# Fitting a nanobody to a group II intron maturase domain

The starting design is a 123-residue nanobody that rests its CDR loops and part of its framework against a largely helical surface of its target, a group II intron maturase-specific domain-containing protein from Pseudomonadota. All structures and binding outcomes here are predictions, with no measurements behind them.

Target: MAQWRGGLYGVSFLPGASPRALKEVRKAVRNWGLQRRSDKGLTDLARMFNPYIRGWIGYFSCFYKSALYPTLRQIDAHLLRWVARKFKRFRERPRGARAWLAKIIRAQPGLFAHWSLLYGRPGAGSRMS

Starting design: EVQLVESGGGLVQPGGSLRLSCAASGFTLSDFWVSWVRQAPGKGLEWIGTISDGGDTEYNPSLKSLVTISRDNSKNTLYLQMNSLRAEDTATYYCAALGDYYDDDDGDVKLYWGQGTTVTVSS

Numbering is sequential along each chain, not by an antibody scheme. Target Q108 takes hydrogen bonds from binder S35 and, through backbone, W33 and A96, with binder L98 packed against it. Binder W33, W47, V109, L111 and W113 supply nonpolar contact, and D100 hydrogen-bonds to target L42 and T43. Binder D53, E58 and D108 form salt bridges with target R47, R54 and R89, respectively.

Each round makes swaps in the working design, the best binder so far.

## Round 1

Problem: Would T to I at position 57 and E to N at position 58 make the nanobody bind any differently?

Solution: Yes, far more weakly, by prediction. Binder T57 has no steady contact, while E58 pairs with target R54, a salt bridge neutral asparagine cannot make. The variant has no reliable placement, so neither swap can be singled out. Both are dropped.

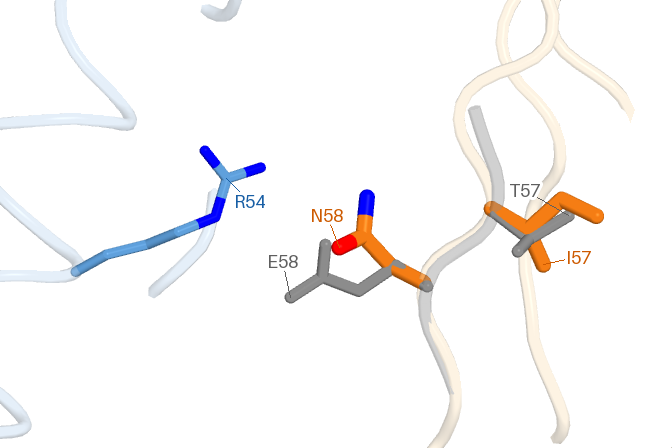
T to I at position 57 and E to N at position 58 with target R54, showing old side chains in gray, new in orange and the target in blue. Throughout, dashed lines are the polar contacts of just the one model drawn; the description keeps to bonds found in a majority of the models.

## Round 2

Problem: How do S to T at position 35 and A to F at position 96 alter the interaction?

Solution: The predicted interaction is greatly diminished, and the working design stays. Both original residues hydrogen-bond to target Q108. An added methyl group and an aromatic ring may disturb that arrangement, though the new contacts are uncertain.

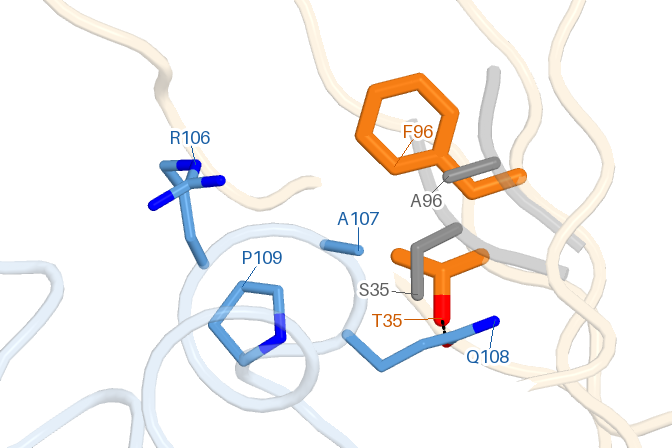
S to T at position 35 and A to F at position 96, with target R106, A107, Q108 and P109.

## Round 3

Problem: Should I expect S to F at position 35 and G to L at position 107 to leave binding intact, or change it?

Solution: Expect a large change for the worse, so neither is kept. Phenylalanine lacks the hydroxyl that binder S35 offers target Q108. Leucine may restrict the loop where binder G107 makes a backbone hydrogen bond to target R89. No dependable structure confirms either idea.

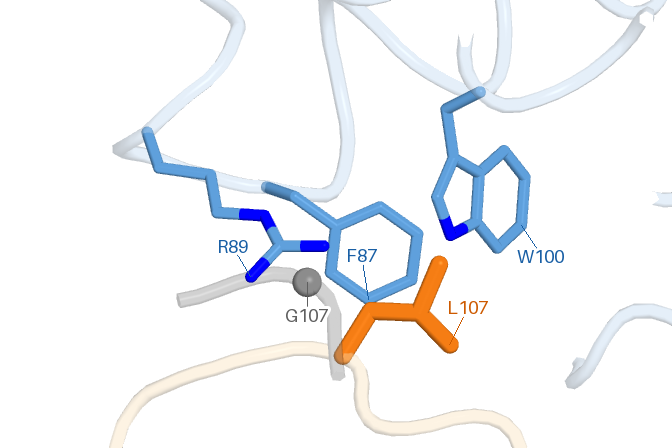
G to L at position 107, with target F87, R89 and W100.

## Round 4

Problem: Would A to E at position 97 and Y to L at position 102 make binding any different?

Solution: Yes, much weaker in the model, and both are discarded. Binder A97 only grazes target Q108, as binder Y102 does target K40, G41 and K86. The swaps add a charge and remove a ring, but such faint contacts do not explain why the variant cannot be placed reliably.

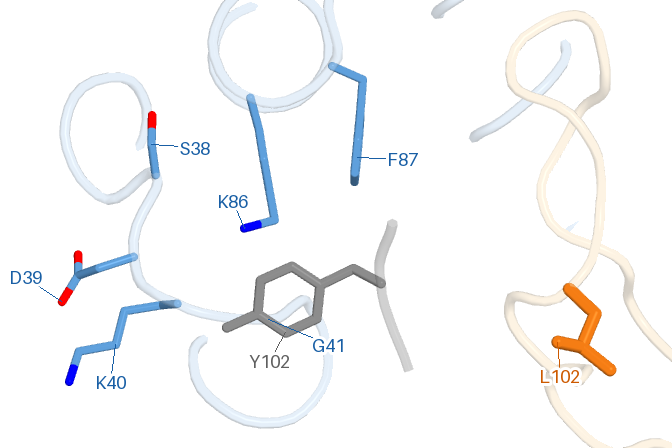
Y to L at position 102, with target K40, G41 and K86.

## Round 5

Problem: What do G to N at position 107 and L to G at position 111 do to the interaction?

Solution: They sharply diminish the computed interaction and are set aside. Binder L111 lies against target K103 and A107, and glycine has no side chain to fill that space. Asparagine might also disturb the backbone bond to target R89. The new geometry is unresolved.

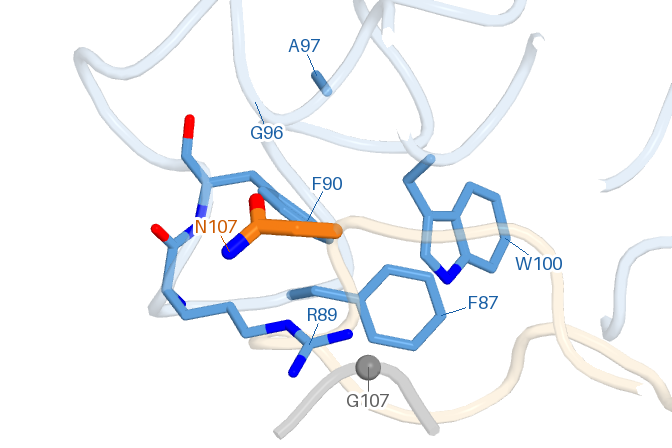
G to N at position 107, with target F87, R89 and W100.

## Round 6

Problem: Should binding stay intact after S to G at position 35 and Y to F at position 102?

Solution: No, predicted binding is far worse, so the working design stands. Each swap removes a hydroxyl. Binder S35 bonds to target Q108 whereas Y102 hardly meets the target, making serine the likelier loss, but the paired swaps and uncertain pose leave this an inference.

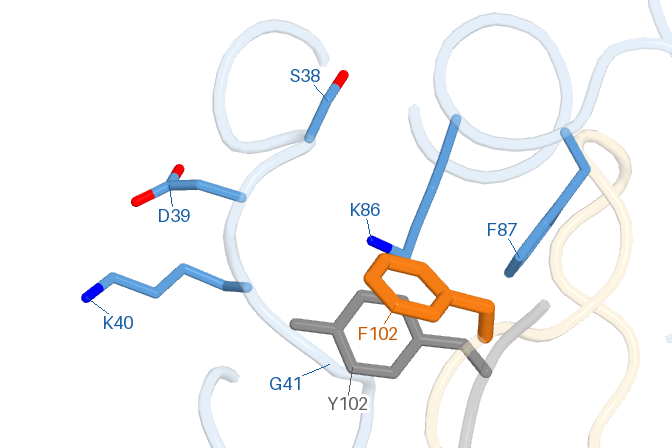
Y to F at position 102, with target K40, G41 and K86.

## Round 7

Problem: Would the nanobody bind differently with W to L at position 33 and A to Y at position 96?

Solution: Yes, it is predicted to bind far more weakly, and neither swap stays. Binder W33 covers target T43 and L111, a span leucine may be too small for. Tyrosine could crowd target Q108. The model finds no convincing arrangement for the pair.

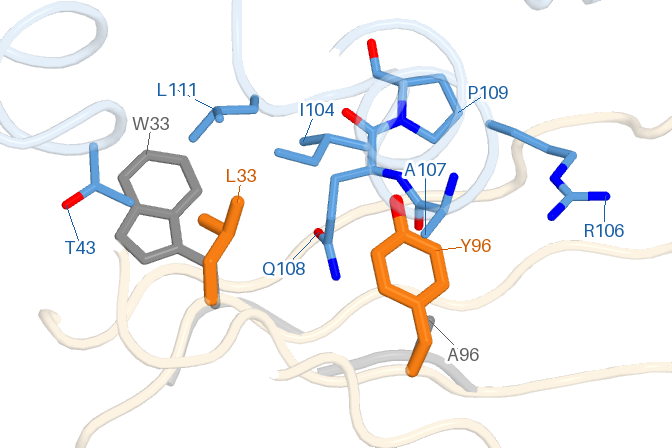
W to L at position 33 and A to Y at position 96, with target T43, Q108 and L111.

## Round 8

Problem: How do D to F at position 53 and G to A at position 107 affect the interaction?

Solution: The modelled interaction is much diminished, and both are dropped. Phenylalanine cannot replace binder D53's salt bridge to target R47, and even alanine may constrain the backbone near target R89. Without a trustworthy pose, either could be responsible.

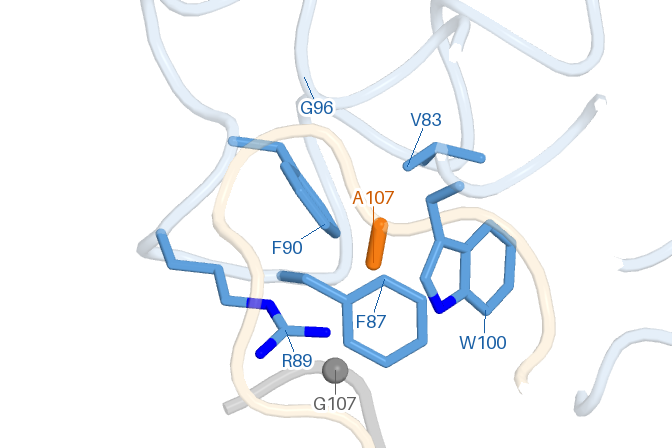
G to A at position 107, with target F87, R89 and W100.

## Round 9

Problem: Should I expect A to L at position 97 and D to G at position 104 to change binding?

Solution: Yes, expect it to be far worse, leaving the working design as it is. Binder A97 brushes target Q108, D104 has no steady partner, and the variant's placement is unclear. Extra bulk or a looser loop might matter, but the contacts give no explanation.

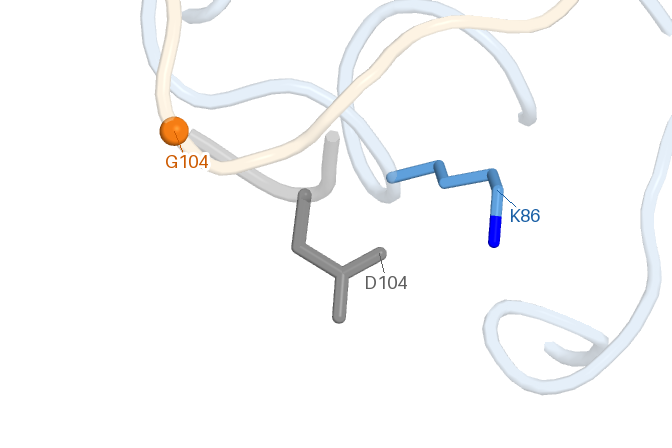
D to G at position 104, with target K86.

## Round 10

Problem: Would A to Y at position 96 and D to W at position 108 shift binding strength?

Solution: Yes, computed binding is far weaker, and neither is retained. Tryptophan removes the charge that pairs binder D108 with target R89. A large ring again replaces binder A96, consistent with crowding near target Q108, although no reliable structure shows it.

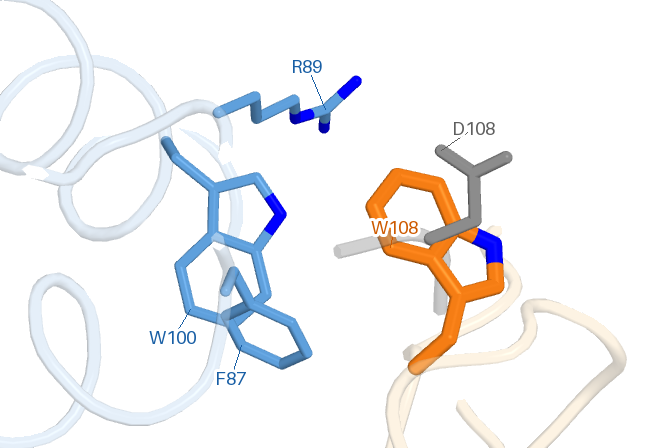
D to W at position 108, with target F87, R89 and W100.

## Round 11

Problem: How is the interaction altered by W to V at position 33 and D to M at position 104?

Solution: It is predicted to be greatly diminished, so the starting design remains. The variant has no settled pose. Since binder D104 lacks a steady contact, the simpler inference is that valine cannot match tryptophan's coverage of target T43 and L111.

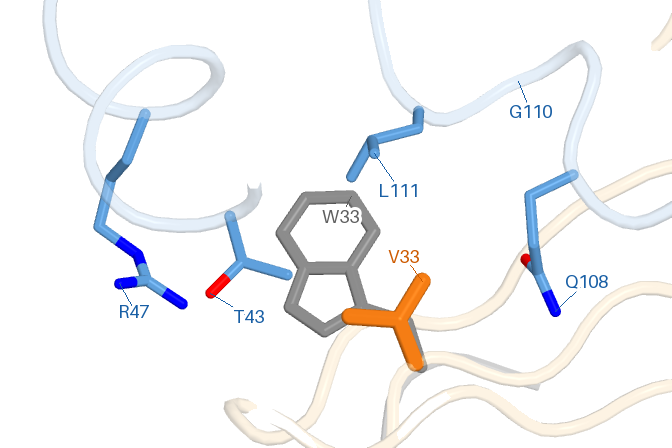
W to V at position 33, with target T43, Q108 and L111.

## Round 12

Problem: Should D to K at position 31 and D to S at position 104 leave binding intact, or change it?

Solution: They change predicted binding greatly for the better, and both enter the working design. Neither position holds a steady target contact before or after, though binder L111 gains packing against target I104. Removing two acids and adding a lysine may ease repulsion among the binder's aspartate-rich loops. The contacts alone do not explain so large a gain, and neither swap can claim it individually.

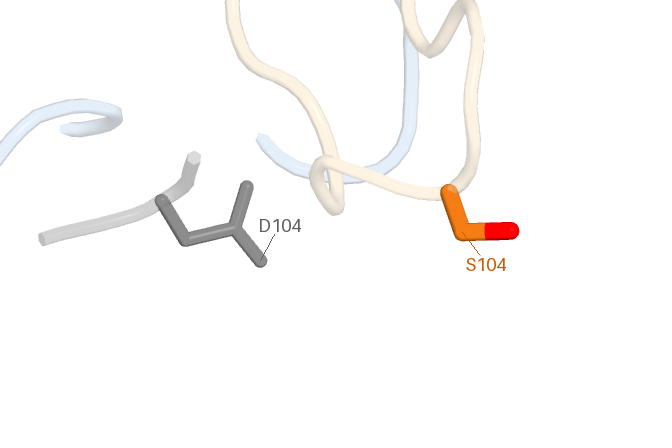
D to S at position 104, with no target residue near enough to draw.

## Round 13

Problem: Would V to A at position 34 and L to W at position 111 make this working design bind differently?

Solution: Yes, far more weakly in the prediction, so both are discarded. Binder V34 only skims target Q108 but may support the nanobody's core. Binder L111 fits against target K103, I104 and A107, where tryptophan may be too bulky. The resulting contacts are uncertain.

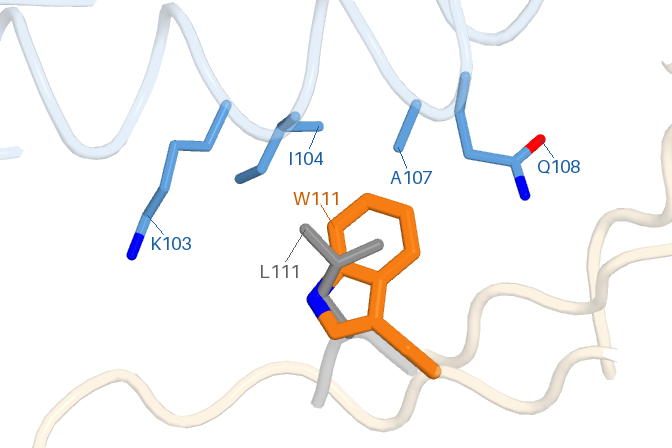
L to W at position 111, with target K103, I104, A107 and Q108.

## Round 14

Problem: How do V to L at position 34 and L to Y at position 111 alter the interaction?

Solution: The computed interaction falls steeply, and neither is kept. No credible pose emerges. Glycine, tryptophan and tyrosine at binder position 111 all accompany losses, suggesting that the target helix around A107 suits a medium aliphatic side chain. Each comes with a second swap, however.

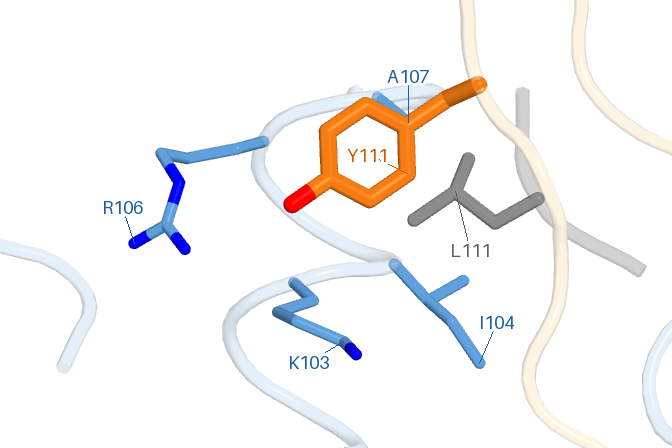
L to Y at position 111, with target K103, I104, R106 and A107.

## Round 15

Problem: Should I expect any change from T to S at position 50 and L to Q at position 98?

Solution: Expect much worse binding, so the working design holds. Binder T50 lightly touches target Q108 and G110, while L98 presses against target I104 and Q108. Polar glutamine plausibly suits that isoleucine poorly, and serine loses a methyl group, but the variant cannot be confidently positioned.

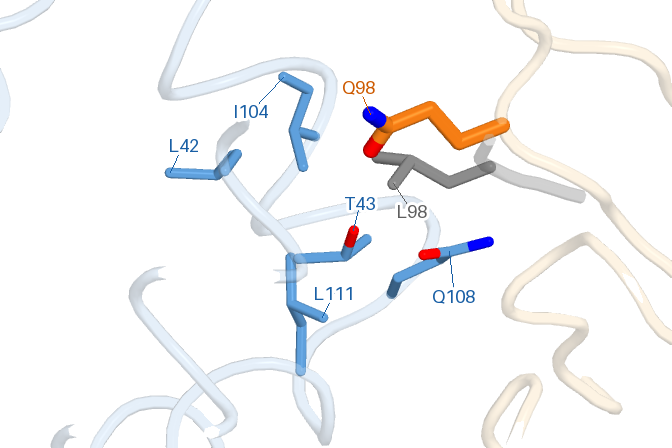
L to Q at position 98, with target I104, Q108 and L111.

## Round 16

Problem: Would E to N at position 58 and Y to D at position 101 make the nanobody bind any differently?

Solution: Yes, more strongly by prediction, and both are carried forward. Binder position 58 loses its salt bridge to target R54, and position 101 has no steady contact either way. Elsewhere, binder L98 gains packing on target L111, binder V109 reaches target L42, and binder Y102 hydrogen-bonds to target D44, while binder L111 loses target I104. CDR3 may be settling differently, though neither swap is isolated. Since N58 also appears in round 1, losing that salt bridge is unlikely to explain the earlier drop by itself.

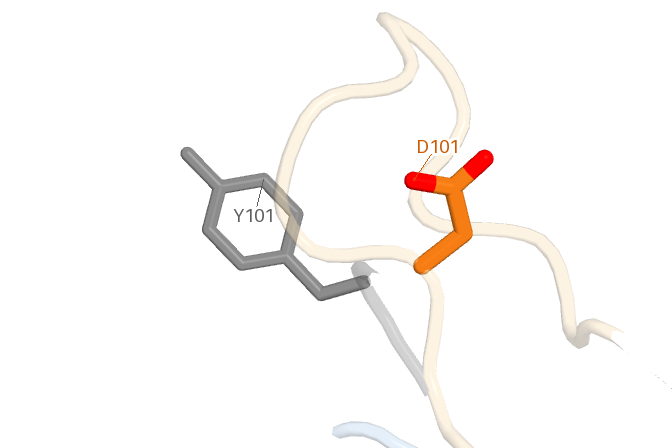
Y to D at position 101, with no target residue near enough to draw.

## The resulting design

The best design comes from round 16. It carries K31, N58, D101 and S104, has a confidently modelled interface, and is predicted to bind far better than the start.

Final design: EVQLVESGGGLVQPGGSLRLSCAASGFTLSKFWVSWVRQAPGKGLEWIGTISDGGDTNYNPSLKSLVTISRDNSKNTLYLQMNSLRAEDTATYYCAALGDDYDSDDGDVKLYWGQGTTVTVSS

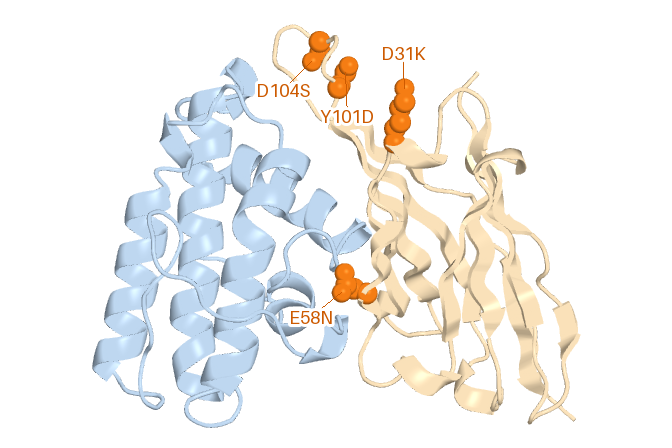
The final complex, with the target in pale blue, the binder in pale orange and side chains that differ from the start as orange spheres.

## What this target wants

The predictions favor a close fit around target Q108: a small hydroxyl at binder position 35, alanine at 96 and nonpolar leucine at 98. Around these, they favor broad aromatic faces at binder W33, W47 and W113, and aliphatic packing from V109 and L111. Binder D53 and D108 supply acids for target R47 and R89, while binder D100 and Y102 hydrogen-bond along target L42 to D44.

Because every round pairs two swaps, single-position lessons are tentative, and some rest on contacts alone. The predictions argue against shrinking binder W33, replacing S35 or G107, putting rings at 96 or 111, or making 98 polar. They favor preserving the central contacts while adjusting charge at peripheral binder positions such as 31, 58, 101 and 104.